# Mutating a minibinder against an Smr domain-containing protein

The starting design is a helical minibinder of 92 residues, and its target is an Smr domain-containing protein from Agaricomycetes. All structures and outcomes here are computed, not measured.

Target sequence: MEELRVRRAEAILSAGRAWQKGNTKNKGGEVAMFYAEQARELQEQVRKEALVAARSRVEAKTVTTAVGTTVDLHGTTVAEAITIAKEVLTEHGATSAQPIKFITGRGNHSVNRVGVLAPAIKMALLEDGWNVSTFDAGIVVRGRAFGRP

Starting design: NKEKSLKRIRKSIKKLKKKLEKGIPSNKEILKEIKEFVKDVKDFIKDSKDDDDGDKVGYIPFELAFDFLDLLVDYAVPEKIKDKLFKKFKKL

The binder lays its third and fourth helices against a largely helical surface. Its Phe62 and Phe66 cover a patch including target Ile12, Ala15, Trp19 and Ala36, while its Asp70 pairs with target Arg8, and its Glu79 and Asp83 with target Arg40. Each round mutates the baseline, the best binder so far.

Round 1. Leu20Ala/Phe89Ser changes a first-helix leucine grazing target Val116 and a fourth-helix phenylalanine resting on target Trp19. Predicted affinity falls steeply. The model finds no reliable pose, perhaps because both mutations remove hydrophobic bulk.

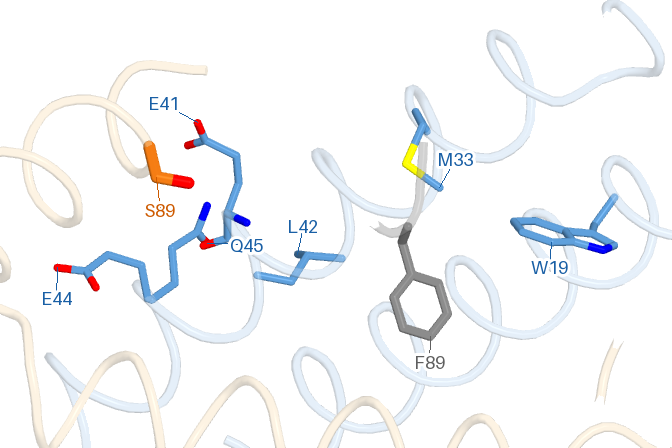
Phe89Ser is laid onto the baseline's pose near target Trp19 and Met33, with the old side chain gray, the new one orange and target residues blue. The close-ups each come from a single predicted structure, whose polar contacts are dashed; the text follows the consensus of the predictions, so the two can differ.

Round 2. Phe86Leu/Phe89Ser replaces fourth-helix rings that lie against target Arg40 and Trp19, respectively. The variant is far less likely to bind, by the model. Again its placement is uncertain. The shared Phe89Ser is a suspect, though never tested alone.

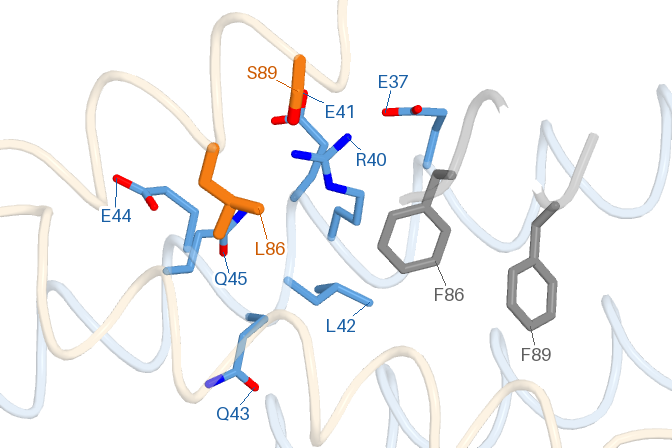
Phe86Leu/Phe89Ser is laid onto the baseline's pose near target Glu37, Arg40 and Glu44.

Round 3. Tyr59Ile swaps a third-helix residue that contacts target Leu13. The design is predicted to bind better and becomes the baseline. Ile59 touches target Leu13, Gly16 and Arg17, and binder Val57 gains target Gln20, although binder Phe62 loses target Ala36. A compact, branched side chain probably nestles better into the space beside the glycine.

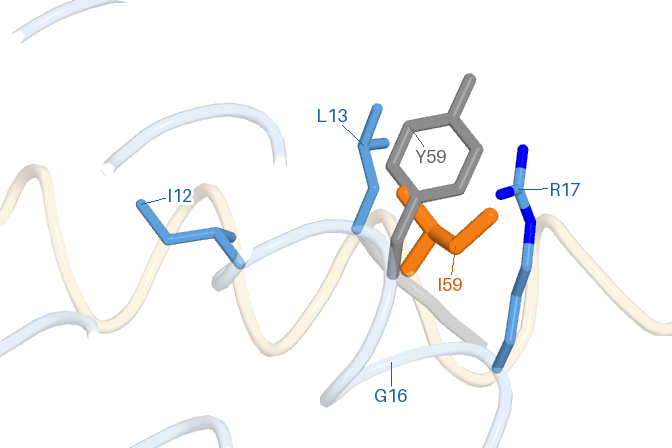
Tyr59Ile is shown with target Leu13, Gly16 and Arg17.

Round 4. Ile24Val/Lys82Gln alters a loop residue skimming target Val78, Val116 and Ala120, and a fourth-helix lysine just reaching target Arg40. Predicted affinity holds about level, so the baseline stays. Both replacements remain marginal, which may explain the indifference, though binder Glu79 loses its salt bridge to target Arg40.

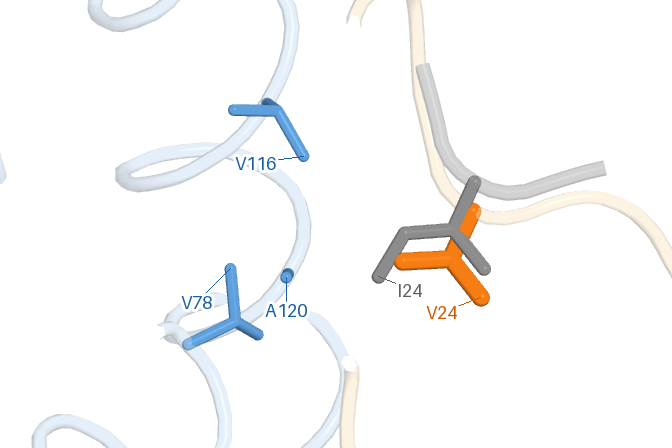
Ile24Val is shown with target Val78, Val116 and Ala120.

Round 5. Leu69Ile/Tyr75Phe changes two third-helix residues, one brushing target Arg40, the other set against target Val78 and Val116. The modelled interface deteriorates sharply. Ile69 makes no lasting target contact, while Phe75 retains both valines. These contacts hardly explain the drop; the missing hydroxyl or isoleucine's poorer fit in a helix could contribute.

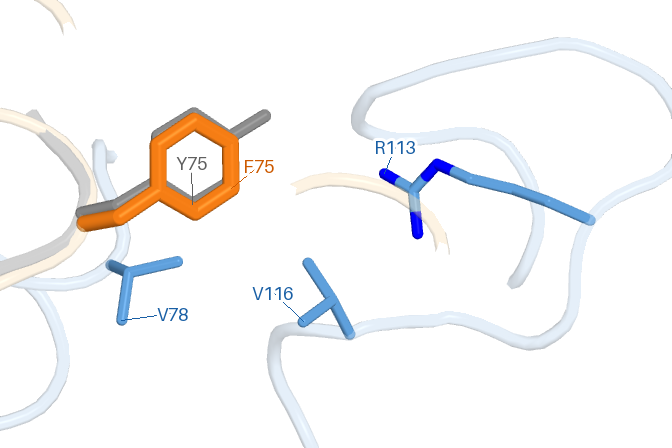
Tyr75Phe is shown with target Val78, Arg113 and Val116.

Round 6. Gly58Asn adds a side chain where the third helix makes a backbone hydrogen bond to target Gln20. The variant underperforms badly in silico. Asn58 only grazes target Trp19, the hydrogen bond disappears, and binder Ile59, Phe62 and Phe89 each lose a contact. Glycine probably permits a close approach that asparagine obstructs.

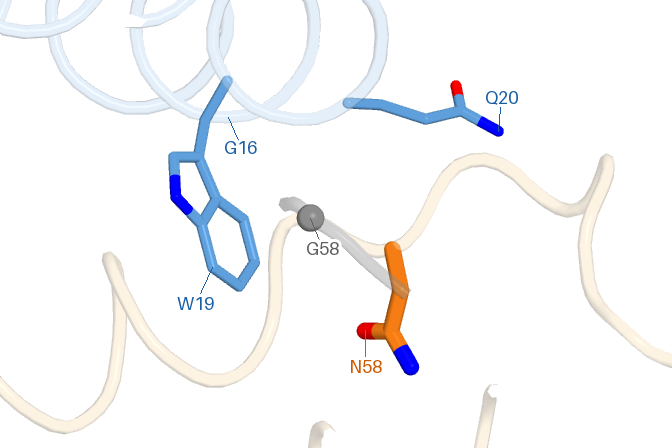
Gly58Asn is shown with target Gly16, Trp19 and Gln20.

Round 7. Leu20Lys puts a charge on the first helix, where leucine scarcely meets target Val116. The design is predicted to bind much worse. No dependable pose emerges. So faint a contact cannot readily explain this, and leucine may instead support the binder's own hydrophobic core.

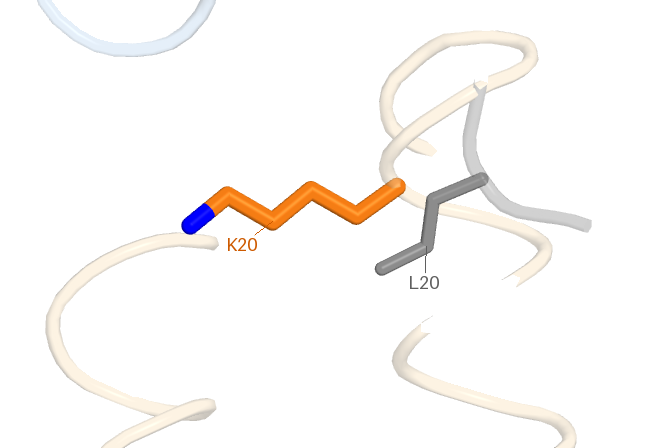
Leu20Lys is shown with no target residue close enough to be drawn.

Round 8. Glu21Asp/Asp70Glu shortens a first-helix acid that brushes target Val116 and lengthens a third-helix acid that pairs with target Arg8 and hydrogen-bonds to target Gln43. The two designs perform about equally in silico, and the baseline stands. Asp21 settles against target Val111 and Asn112, while Glu70 keeps only light contacts, so gains and losses may cancel.

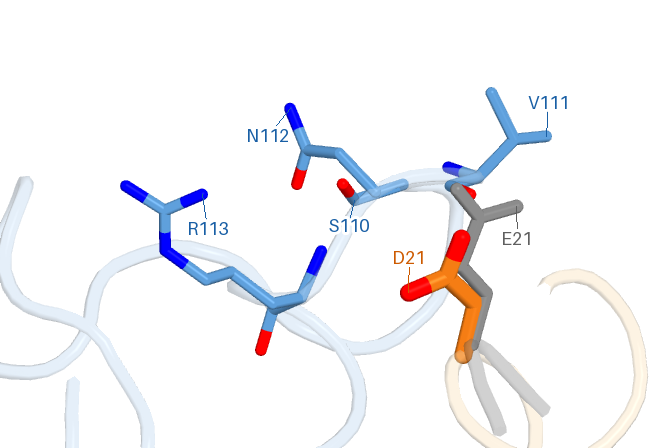
Glu21Asp is shown with target Val111, Asn112 and Arg113.

Round 9. Gly54Leu/Lys90Met changes a third-helix glycine lightly touching target Gln20 and a fourth-helix lysine lying on target Met33. Predicted affinity rises, and both mutations carry forward. Leu54 remains peripheral, but Met90 covers target Ala32, Met33 and Ala36, and binder Phe86 gains the latter two. Binder Gly58 loses its hydrogen bond. An uncharged methionine plausibly suits this greasy patch, although neither mutation is tested alone.

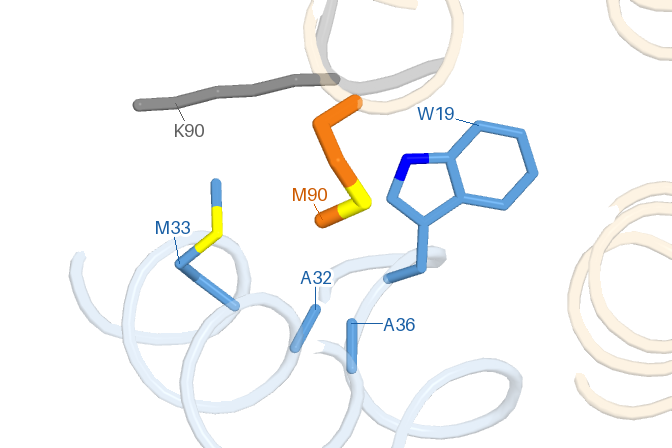
Lys90Met is shown with target Ala32, Met33 and Ala36.

Round 10. Glu21Tyr replaces a first-helix residue that now touches and hydrogen-bonds to target Asn112. The variant is about as likely to bind, by the model, and is not kept. Tyr21 merely skims target Val111, Gly115 and Val116, suggesting that the hydrogen bond contributes little.

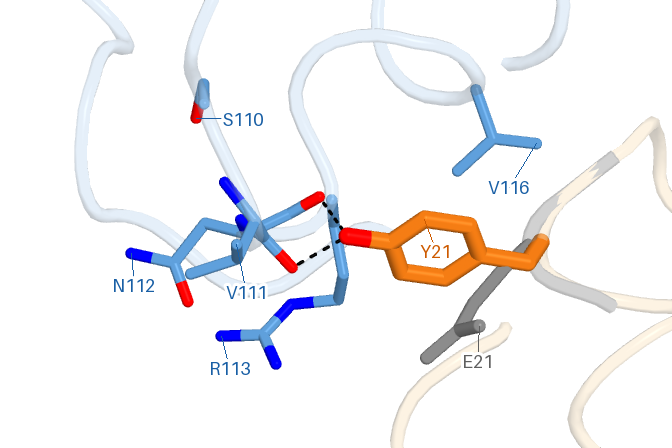
Glu21Tyr is shown with target Val111, Asn112 and Val116.

Round 11. Leu20Tyr/Lys22Trp enlarges two first-helix residues, each in faint contact with target Val116. Predicted affinity is essentially unchanged, as is the baseline. Tyr20 rests on target Val116, Trp22 on target Asn112 and Arg113, and binder Glu21 pairs with that arginine. Added contacts evidently need not help. Tyrosine may preserve hydrophobic bulk that lysine could not supply at position 20.

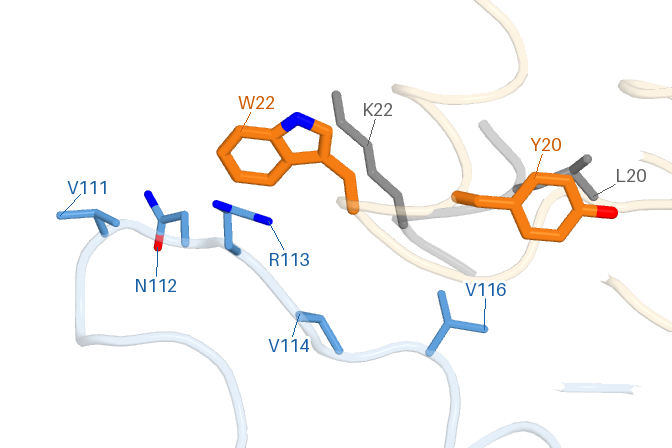
Leu20Tyr/Lys22Trp is shown with target Asn112, Arg113 and Val116.

Round 12. Ile59Ala/Phe62Tyr changes third-helix residues covering target Leu13, Gly16 and Arg17, and target Ala15, Gly16, Trp19 and Ala36, respectively. The modelled interface deteriorates. Ala59 hardly reaches the surface, Tyr62 loses target Ala36, and binder Pro61 and Phe89 leave target Trp19. Lost bulk, a hydroxyl in nonpolar surroundings, or both may be responsible.

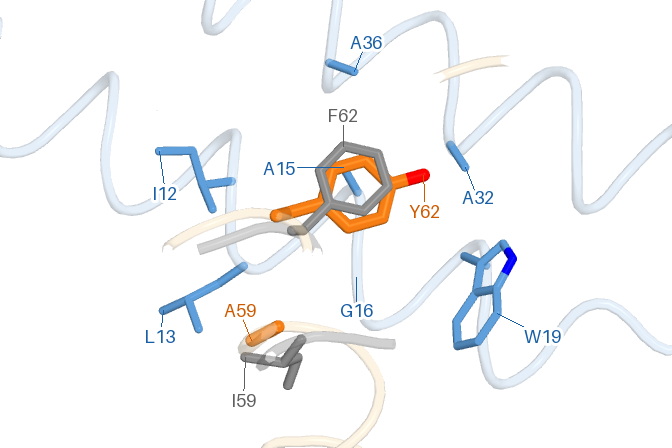
Ile59Ala/Phe62Tyr is shown with target Leu13, Ala15, Gly16, Trp19 and Ala36.

Round 13. Glu21Met/Asp83Lys removes two acids, one hydrogen-bonded to target Asn112, the other linking the fourth helix to target Arg40. Predicted affinity falls a long way. Both replacements make only glancing contacts. Since position 21 tolerated other changes, the likelier cause is Lys83, which trades a salt bridge for like charges.

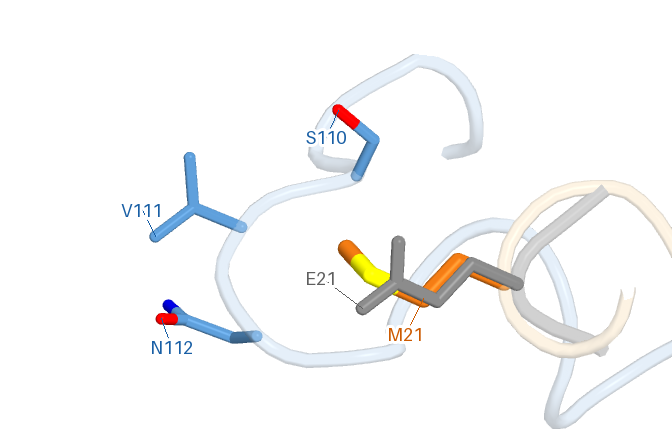
Glu21Met is shown with target Ser110, Val111 and Asn112.

Round 14. Ala76Phe/Phe86Arg changes a loop alanine against target Ala79 and a fourth-helix ring spanning target Met33, Ala36, Glu37 and Arg40. The design is much less likely to bind, by the model. It has no trustworthy pose. Phe76 may crowd a tight spot, while Arg86 would bring positive charge beside target Arg40.

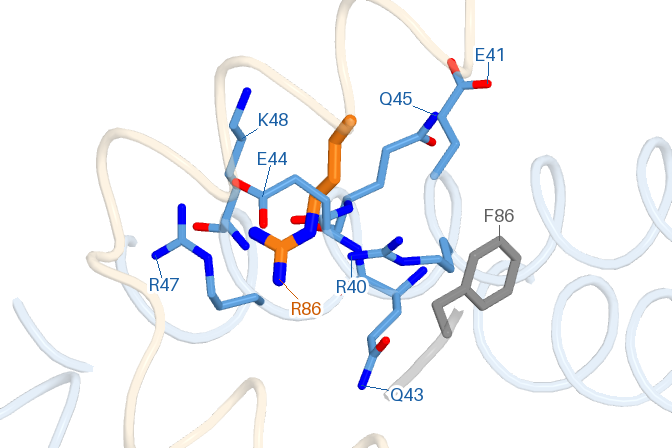
Phe86Arg is laid onto the baseline's pose near target Arg40, Gln43 and Glu44.

Round 15. Asp70Glu/Val73Gln changes third-helix residues engaging target Arg8 and Gln43, and target Arg47, respectively. The variant outperforms the baseline in silico and replaces it. Glu70 keeps the salt bridge but not the hydrogen bond, Gln73 still lies against target Arg47, and binder Tyr75 gains target Arg113. Longer polar side chains may suit these arginines, but Asp70Glu also appeared in round 8's neutral pair, and the credit cannot be divided.

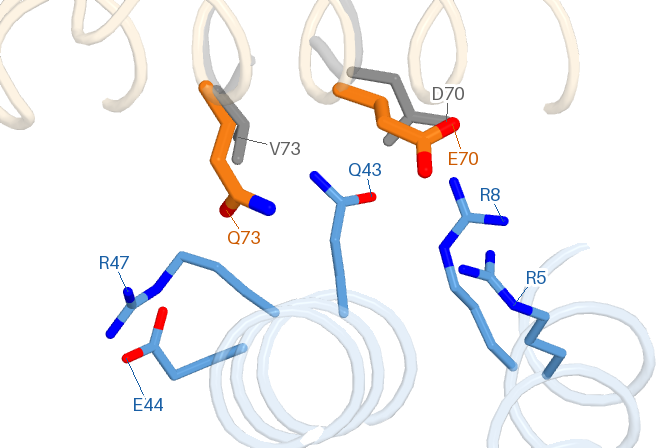
Asp70Glu/Val73Gln is shown with target Arg8, Gln43 and Arg47.

Round 16. Phe66Ile/Phe86Leu shrinks a third-helix ring covering target Ile12, Ala36, Ala39 and Arg40, and a fourth-helix ring covering target Met33, Ala36, Glu37 and Arg40. The design is predicted to bind far worse. Ile66 retains only target Ile12, and Leu86 only target Arg40. The smaller side chains probably leave the shared patch underfilled.

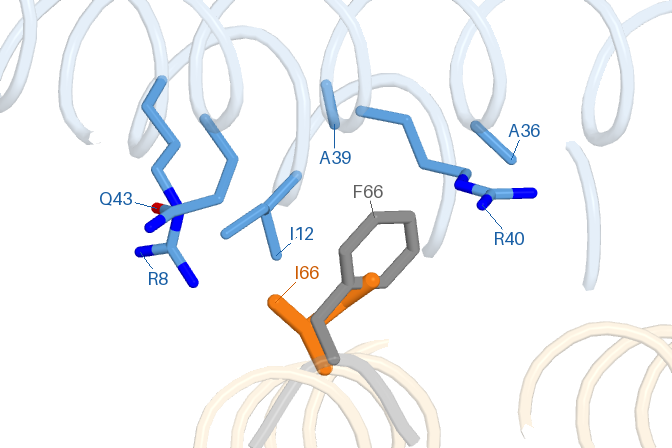
Phe66Ile is shown with target Ile12, Ala36, Ala39 and Arg40.

The best design comes from round 15 and carries Gly54Leu/Tyr59Ile/Asp70Glu/Val73Gln/Lys90Met. It is predicted to bind far better than the starting design, with a confidently modelled interface.

Final design: NKEKSLKRIRKSIKKLKKKLEKGIPSNKEILKEIKEFVKDVKDFIKDSKDDDDLDKVGIIPFELAFDFLELLQDYAVPEKIKDKLFKKFMKL

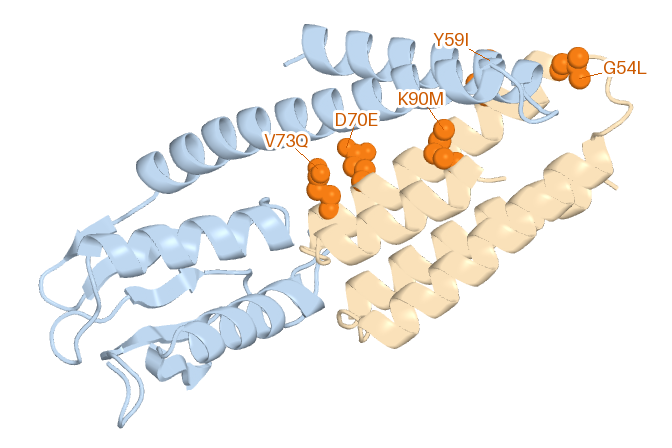
The final complex shows the target in pale blue, the binder in pale orange and side chains that differ from the start as orange spheres.

The predictions favor a hydrophobic centre: binder Phe62, Phe66, Phe86 and Phe89 over the surface around target Trp19 and Ala36, flanked by a branched Ile59 and an uncharged Met90. Around it, they favor acids at binder positions 70, 79 and 83 facing target Arg8 and Arg40, Gln73 beside target Arg47, and Tyr75 by target Val78 and Val116. Apart from Ile59, these preferences rest on paired mutations or contacts alone.

They disfavor asparagine in place of binder Gly58 and lysine at binder position 20. Less certainly, they also argue against shrinking the central rings or placing positive charge near target Arg40. Extra contacts with the target loop around Asn112 bring no clear predicted benefit.